Biochemist: Which surface does this nanobody cover on its target, the IPExxxVDY family protein from a Flavobacteriales bacterium? These are the sequences, numbered sequentially rather than by an antibody scheme.

Target: MAKKKILTLDTGFDFILIGISSPLKDYRLCWAINKQCDLKLEREDDLEIWPSGQVASISFSFYTFEDLEDHATFHVIANKSREGWLVAEAREADYFLMIKGHMPRKSLTALISNLKAIPNVLTAYEIDPNKLKSAHNLLI

Starting nanobody: DVQLQESGGGLVQAGGSLRLSCAASGSLINLIATGWWRQAPGKEREFVARIIGGVTIELADSVKGRFTISIDSAENTLALQMNRLKPEDTAVYYCFANKRRIYWGQGTQVTVSS

Structure prediction before any mutation:
Amino acid sequence: MAKKKILTLDTGFDFILIGISSPLKDYRLCWAINKQCDLKLEREDDLEIWPSGQVASISFSFYTFEDLEDHATFHVIANKSREGWLVAEAREADYFLMIKGHMPRKSLTALISNLKAIPNVLTAYEIDPNKLKSAHNLLI
Amino acid sequence: DVQLQESGGGLVQAGGSLRLSCAASGSLINLIATGWWRQAPGKEREFVARIIGGVTIELADSVKGRFTISIDSAENTLALQMNRLKPEDTAVYYCFANKRRIYWGQGTQVTVSS
């Protein structure tokens, strides 16, 4: 039974966040993730943010797979662009894999193991978004 | 997509108050940021106020102490309370929502007479 959580002035987030350290370009990484993890990530319009105190937005590459059978949505999001970082507190991650919806712990453990098995993925690890000052940039 | 509709604009004398509302088709608290920009005739768009992550409020220096921004969760509306209005506040006011992309309303005119 999925637990629904409303993101309000309280600090809870309704997603699982995985950091991925890899020198791969976004399209190469997402292709490899699709093959290794049996996902169907597709490129969508970039994620845009306004950094605090600035009026110009910056953009980050953004991929989505909505798994209707397993009731989960997956996003791969670049953490760096030419103009800055999406989440500067997690700069060791070149990318995030975000999961919304149903994700049993065993499936998550297997997913992280599969990510680590991809050539040129240096590491992958779960991140607690409540420890990130800039996690609000992931409220998509 | 997020659809946004502003209301509450109008004509007010200097020193008066006005409350703008922005109705949204999606959550205003589960998004990166939401807020207001304005554009006076012949001028560039100007940031007014925003709420980041449903929590952190930023205001332009020109409106600090006079404007208050808030979200009404029950009505799913973004509000801008504008007090001690000045003729310099005359502009079209646009609400925005930053989810994955940035969405804009159509604008509402605020005119402050001397």
């Amino acid at each position: 039974m999925a637990k629904k959580k409303i993101l309000t002035l309280d600090t809870g987030f309704d997603f699982i966040l995985i950091g991925i350290s890899s020198p791969l370009k976004d399209y190469r990484l997402c292709w490899a993730i699709n093959k290794q993890c049996d996902l169907k990530l597709e490129r969508e319009d970039d994620l845009e943010i306004w950094p605090s105190g600035q009026v110009a937005s910056i953009s980050f590459s953004f991929y989505t797979f909505e798994d209707l059978e397993d009731h989960a949505t997956f996003h791969v999001i670049a953490n760096k662009s030419r103009e800055g970082w999406l989440v500067a507190e997690a700069r060791e991650a070149d990318y995030f894999l975000m999961i919304k919806g149903h994700m049993p712990r065993k499936s998550l453990t297997a997913l992280i193991s599969n990510l680590k098995a991809i050539p040129n993925v240096l590491t992958a690890y779960e991140i607690d978004p409540n420890k990130l000052k800039s996690a609000h940039n992931l409220l998509i | 997509d997020v659809q946004l509709q502003e209301s509450g604009g109008g004509l007010v004398q200097a020193g008066g108050s006005l409350r703008l509302s922005c109705a949204a088709s999606g959550s205003l608290i589960n998004l990166i940021a939401t807020g207001w920009w304005r554009q006076a005739p012949g001028k560039e768009r100007e940031f007014v106020a925003r709420i980041i992550g449903g929590v952190t409020i930023e205001l332009a220096d020109s409106v600090k102490g006079r404007f208050t921004i808030s979200i009404d969760s029950a009505e799913n509306t973004l509000a801008l309370q504008m007090n001690r209005l000045k003729p310099e506040d005359t502009a079209v006011y646009y609400c925005f929502a930053n989810k994955r992309r940035i969405y804009w309303g159509q604008g509402t005119q605020v005119t402050v007479s001397s």

Structural biologist: It covers the target's stretch from E44 to V55, with acidic side chains and an exposed W50, plus F62 and the chain's end, H136 to I140. All structures and effects on binding here are computed, not measured.

Biochemist: The first mutant combines I29->P, R50->D, F96->G and K99->L. How does it fare?

Structural biologist: It is predicted to weaken binding greatly, and no reliable pose emerges. Binder F96 originally rests against the target's W50, while the other three only graze the target. Glycine removes that ring and proline restricts CDR1, but the blame cannot be divided.

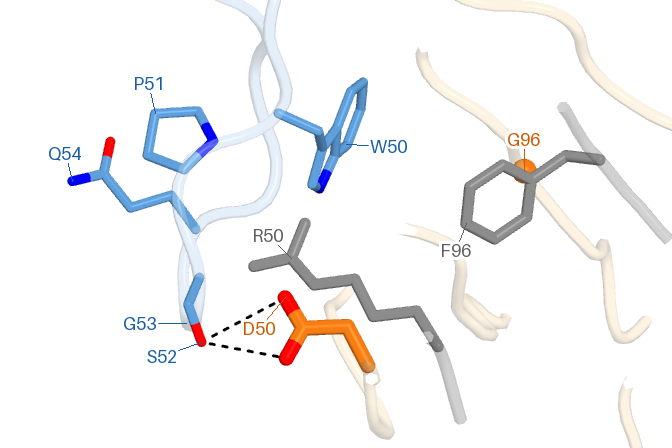
R50->D and F96->G near target W50 to Q54, with old side chains gray, new ones orange and target residues blue. In every panel, a dashed line is a polar contact in that particular model; only those that persist from model to model count as bonds in the text.

Biochemist: What about K99->F alone, in CDR3?

Structural biologist: Predicted binding is essentially unchanged, so the starting design remains the template. Lysine and phenylalanine both just brush target L47 and E48, and the ring finds no substantial packing.

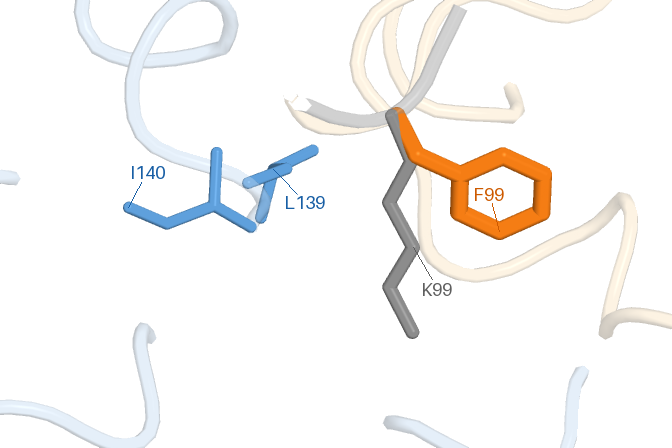
K99->F beside target L139 and I140.

Biochemist: And L31->M, I32->P, G53->S and F96->Y together?

Structural biologist: That mutant is disfavored by the calculation. The pose shifts, and binder residue 32 trades target N137 for L139. Tyrosine 96 does not keep the contact with target W50, and binder R100 stops packing against D45. Binder F47 newly meets target S52, apparently without compensating.

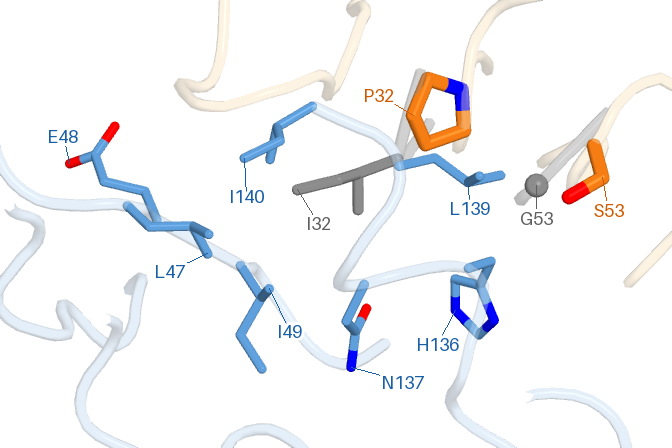
I32->P and G53->S with target L47 to I49, H136, N137, L139 and I140.

Biochemist: What does N30->H do in CDR1?

Structural biologist: The calculation is indifferent to it. Asparagine skims target L7 and L139, and histidine only L139, which suggests a peripheral position.

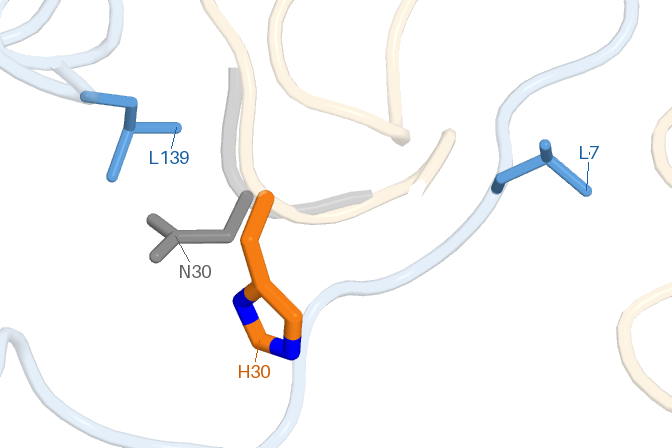
N30->H near target L7 and L139.

Biochemist: And next door, I29->L?

Structural biologist: It is expected neither to help nor to hurt. A faint contact with target I6 disappears, while binder E58 gains packing against target S52. The template stays.

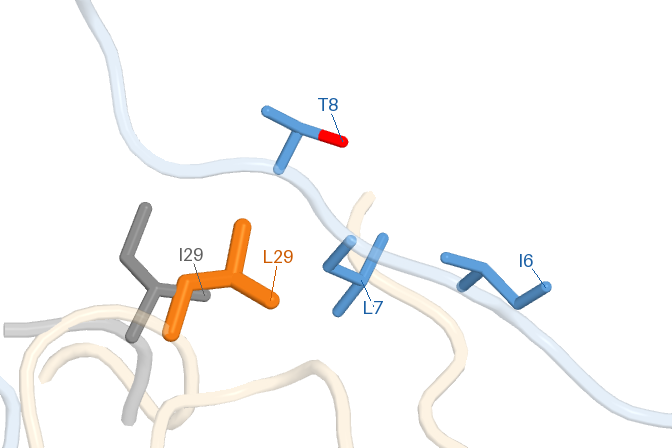
I29->L near target I6, L7 and T8.

Biochemist: How about R50->L, I52->M, G53->Q and F96->V?

Structural biologist: Together they are predicted to impair binding severely, leaving no dependable pose. In the template, binder I52 lies against target H136 and F96 against target W50. Reshaping both contacts while replacing a CDR2 glycine may be too much, though no substitution is isolated.

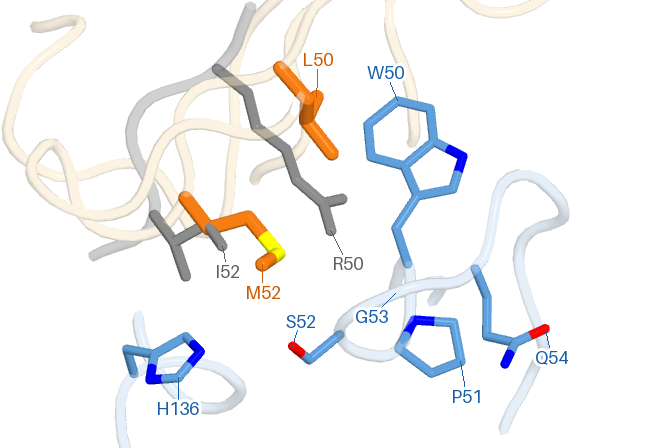
R50->L and I52->M with target W50 to Q54 and H136.

Biochemist: What happens with I102->T in CDR3?

Structural biologist: It is predicted to strengthen binding and becomes the template. Isoleucine simply packs against target E48 and W50. Threonine keeps the W50 packing, hydrogen-bonds to both residues and adds a backbone hydrogen bond to E48. Binder N98 now also packs against W50. A small side chain with both a methyl and a hydroxyl seems to suit this partly polar spot.

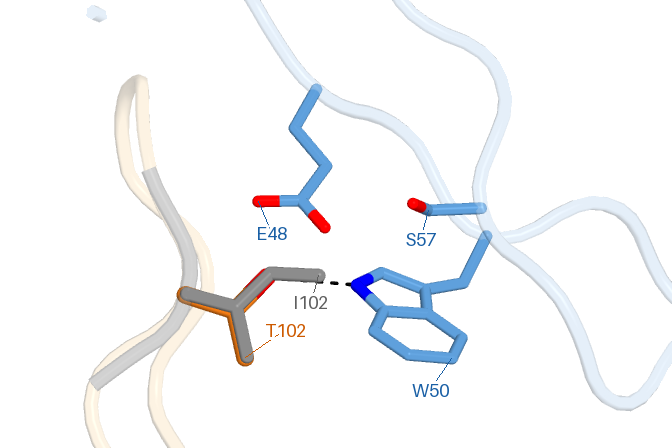
I102->T with target E48, W50 and S57.

Biochemist: On that template, R100->F?

Structural biologist: This is expected to hurt badly, and the model cannot place the nanobody reliably. Binder R100 forms a salt bridge with target E44, hydrogen-bonds to the D45 backbone and pairs backbones with E48. It also packs against D45, L47, F62 and I140. Phenylalanine offers a hydrophobic surface, but presumably cannot replace a flexible chain with a charged, hydrogen-bonding tip.

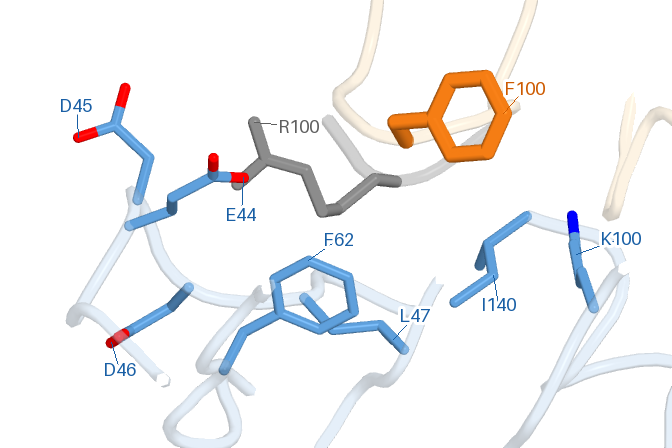
R100->F laid onto the template's pose, with target E44 to L47, F62 and I140.

Biochemist: And I52->W in CDR2?

Structural biologist: The calculation strongly disfavors it. Isoleucine sits against target H136, whereas the mutant has no trustworthy pose. Tryptophan is much bulkier, but the contacts do not establish a cause.

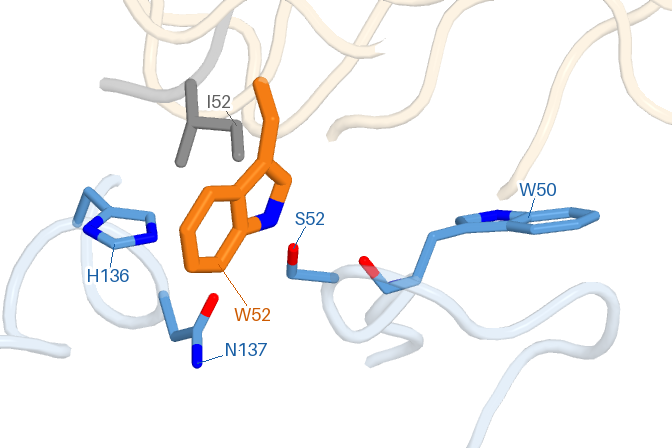
I52->W with target W50, S52, H136 and N137.

Biochemist: What about R100->K?

Structural biologist: Binding is predicted to weaken sharply. Lysine keeps the hydrogen bonds to the target's D45 and E48 backbones and the packing against L47 and F62. It loses the E44 salt bridge and the packing against D45 and I140. Those losses may matter in this setting, even though the charge is preserved.

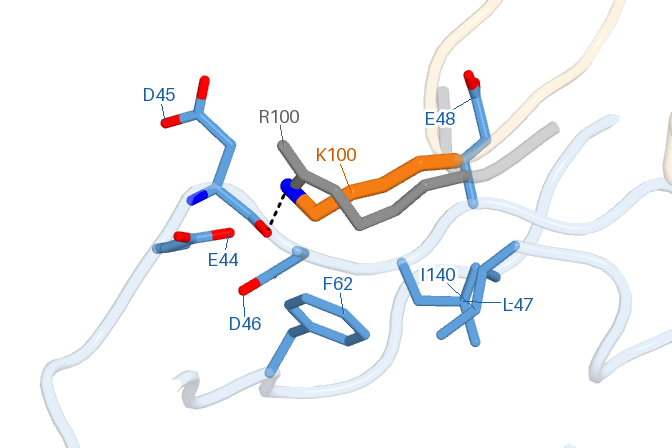
R100->K with target E44 to E48, F62 and I140.

Biochemist: And the same exchange one place along, R101->K?

Structural biologist: That is predicted to improve binding, so it joins T102 in the template. Both side chains pack against target D45 and form a salt bridge with it, leaving the gain unexplained locally. Elsewhere, binder I32 gains a backbone hydrogen bond with target L139 and loses packing against I49, hinting at a subtle resettling.

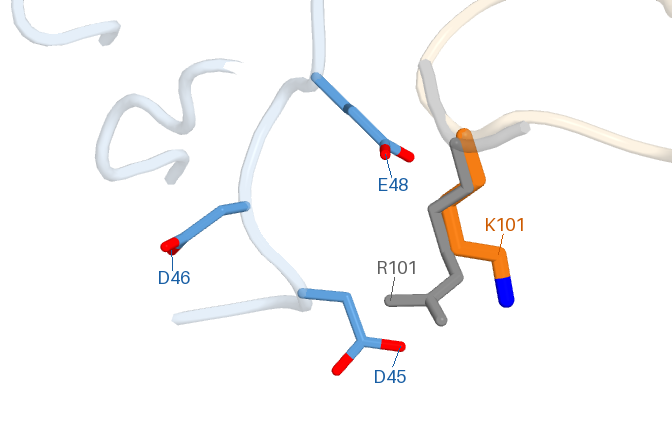
R101->K with target D45, D46 and E48.

Biochemist: With K101 in place, how does I52->W fare?

Structural biologist: Again it is expected to hurt greatly, so I52 stays. Where isoleucine meets target H136, tryptophan yields no convincing pose from which to read a reason.

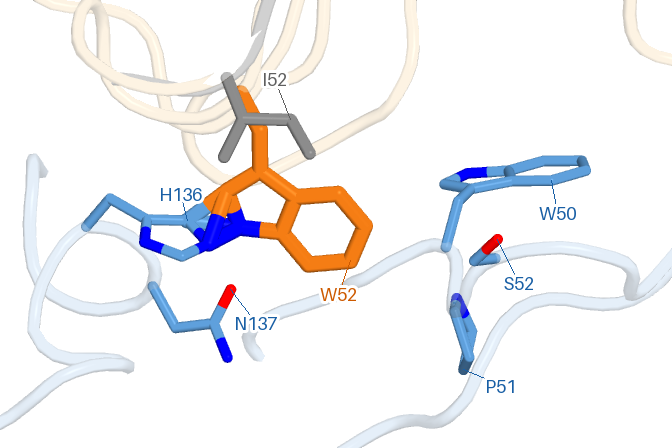
I52->W with target W50 to S52, H136 and N137.

Biochemist: What about L31->R, G54->D, I57->V and K101->Y?

Structural biologist: The set is heavily disfavored by the calculation, with no settled pose. Tyrosine cannot make K101's salt bridge to target D45, and valine shortens a side chain that packs against target I6. Charges also arrive where binder L31 and G54 skim the target's L139 and L7. Any of these could contribute.

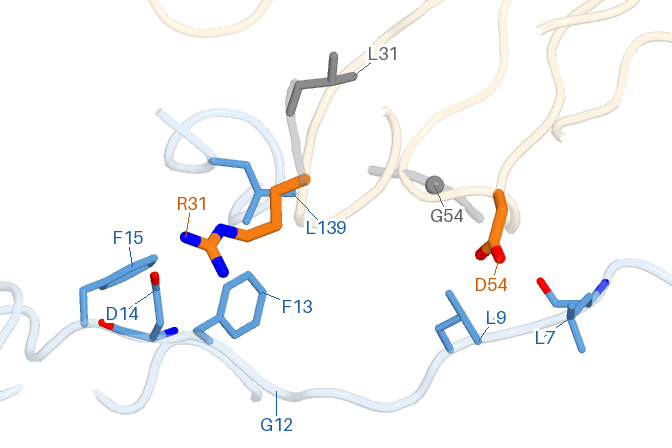
L31->R and G54->D laid onto the template's pose, with target L7, L9, G12 to F15 and L139.

Biochemist: And L31->V, I52->W, F96->M and R100->K together?

Structural biologist: This mutant is predicted to strengthen binding, and all four substitutions enter the template. Binder W52 packs against target H136, as isoleucine does. Binder K100 lacks the E44 salt bridge but keeps both hydrogen bonds and packs against L47, F62 and, this time, I140. Binder V31 still only grazes target L139, and neither F96 nor M96 holds a steady contact here.

Elsewhere, binder K99 gains a hydrogen bond to the target's I140 backbone, and I32 regains I49. Binder W37 loses target V55, and R50 loses a hydrogen bond to S52. Since I52->W and R100->K are each strongly disfavored alone, their effects seem to depend on the surrounding sequence. No single substitution can take the credit.

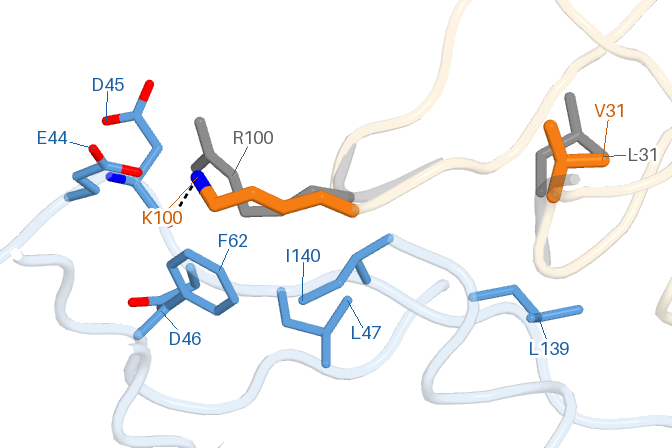
R100->K and L31->V with target E44 to L47, F62, L139 and I140.

Biochemist: From there, I29->L, N98->H, K100->N and T102->S?

Structural biologist: They are predicted to impair binding drastically, and no credible pose remains. Three alter CDR3 residues that hydrogen-bond to target E48. Histidine changes the shape of binder residue 98, asparagine 100 lacks lysine's reach and charge, and serine 102 lacks threonine's methyl. Their combined effect seems a likelier cause than I29->L, which is neutral in the starting design.

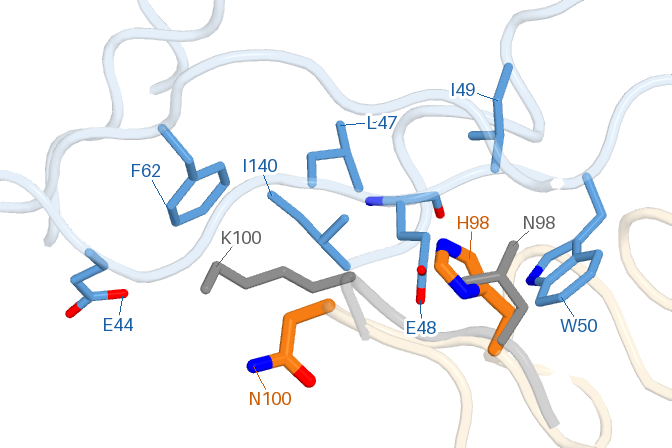
K100->N and N98->H laid onto the template's pose, with target E44, L47 to W50, F62 and I140.

Biochemist: What does K99->E do?

Structural biologist: It is expected to hurt substantially. Binder K99 now packs against target I140 and hydrogen-bonds to its backbone, whereas glutamate only brushes L139 and I140. Since phenylalanine is tolerated in the starting design, the trouble may be a negative charge near the target's chain end and acidic stretch, as well as the lost contacts.

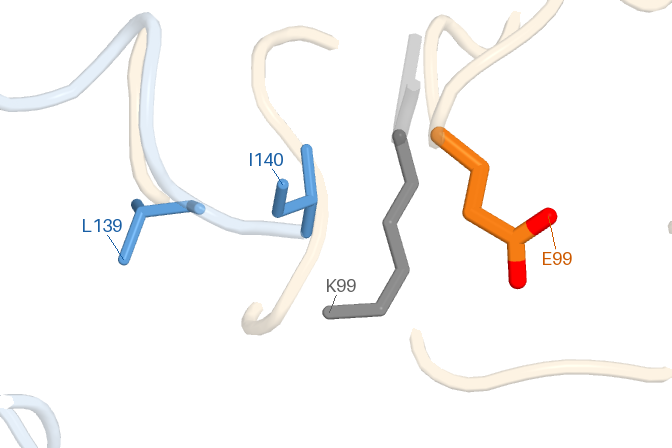
K99->E beside target L139 and I140.

Biochemist: Which design comes out best overall?

Structural biologist: The one carrying L31->V, I52->W, F96->M, R100->K, R101->K and I102->T. It is predicted to bind far better than the starting nanobody, with moderate confidence in the modelled interface.

Final nanobody: DVQLQESGGGLVQAGGSLRLSCAASGSLINVIATGWWRQAPGKEREFVARIWGGVTIELADSVKGRFTISIDSAENTLALQMNRLKPEDTAVYYCMANKKKTYWGQGTQVTVSS

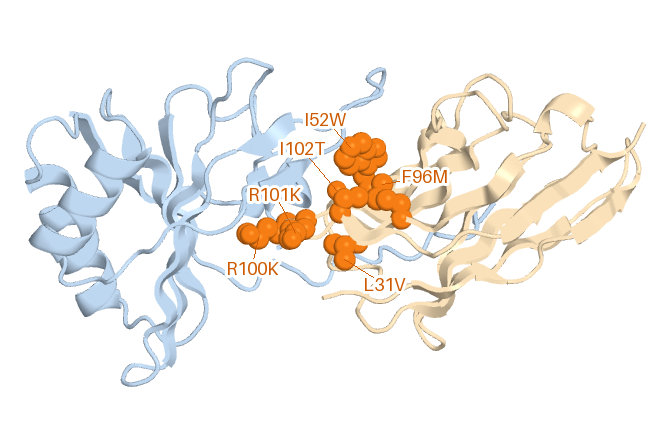
The final complex, with the target pale blue, the binder pale orange and side chains that differ from the start as orange spheres.

Biochemist: So what does this target want from a binder?

Structural biologist: The predictions favor a CDR3 that hydrogen-bonds along target E48 through binder N98, residue 100 and T102. Position 100 suits a long, positive side chain that packs against L47, F62 and I140, with arginine or lysine preferred according to context. At 101, lysine is favored opposite target D45, and at 102, threonine combines hydrogen bonding with packing.

Around that core, binder W37 and W104 cover target W50, while R50 and E58 hydrogen-bond to the loop from W50 to S52. Hydrophobic residues at binder positions 32 and 52 meet target H136, and K99 holds I140.

The calculations disfavor glutamate at 99, phenylalanine at 100, and the combinations that remove the positive charge at 100 or 101. They also warn against introducing I52->W or R100->K alone, since these are favored only together with L31->V and F96->M.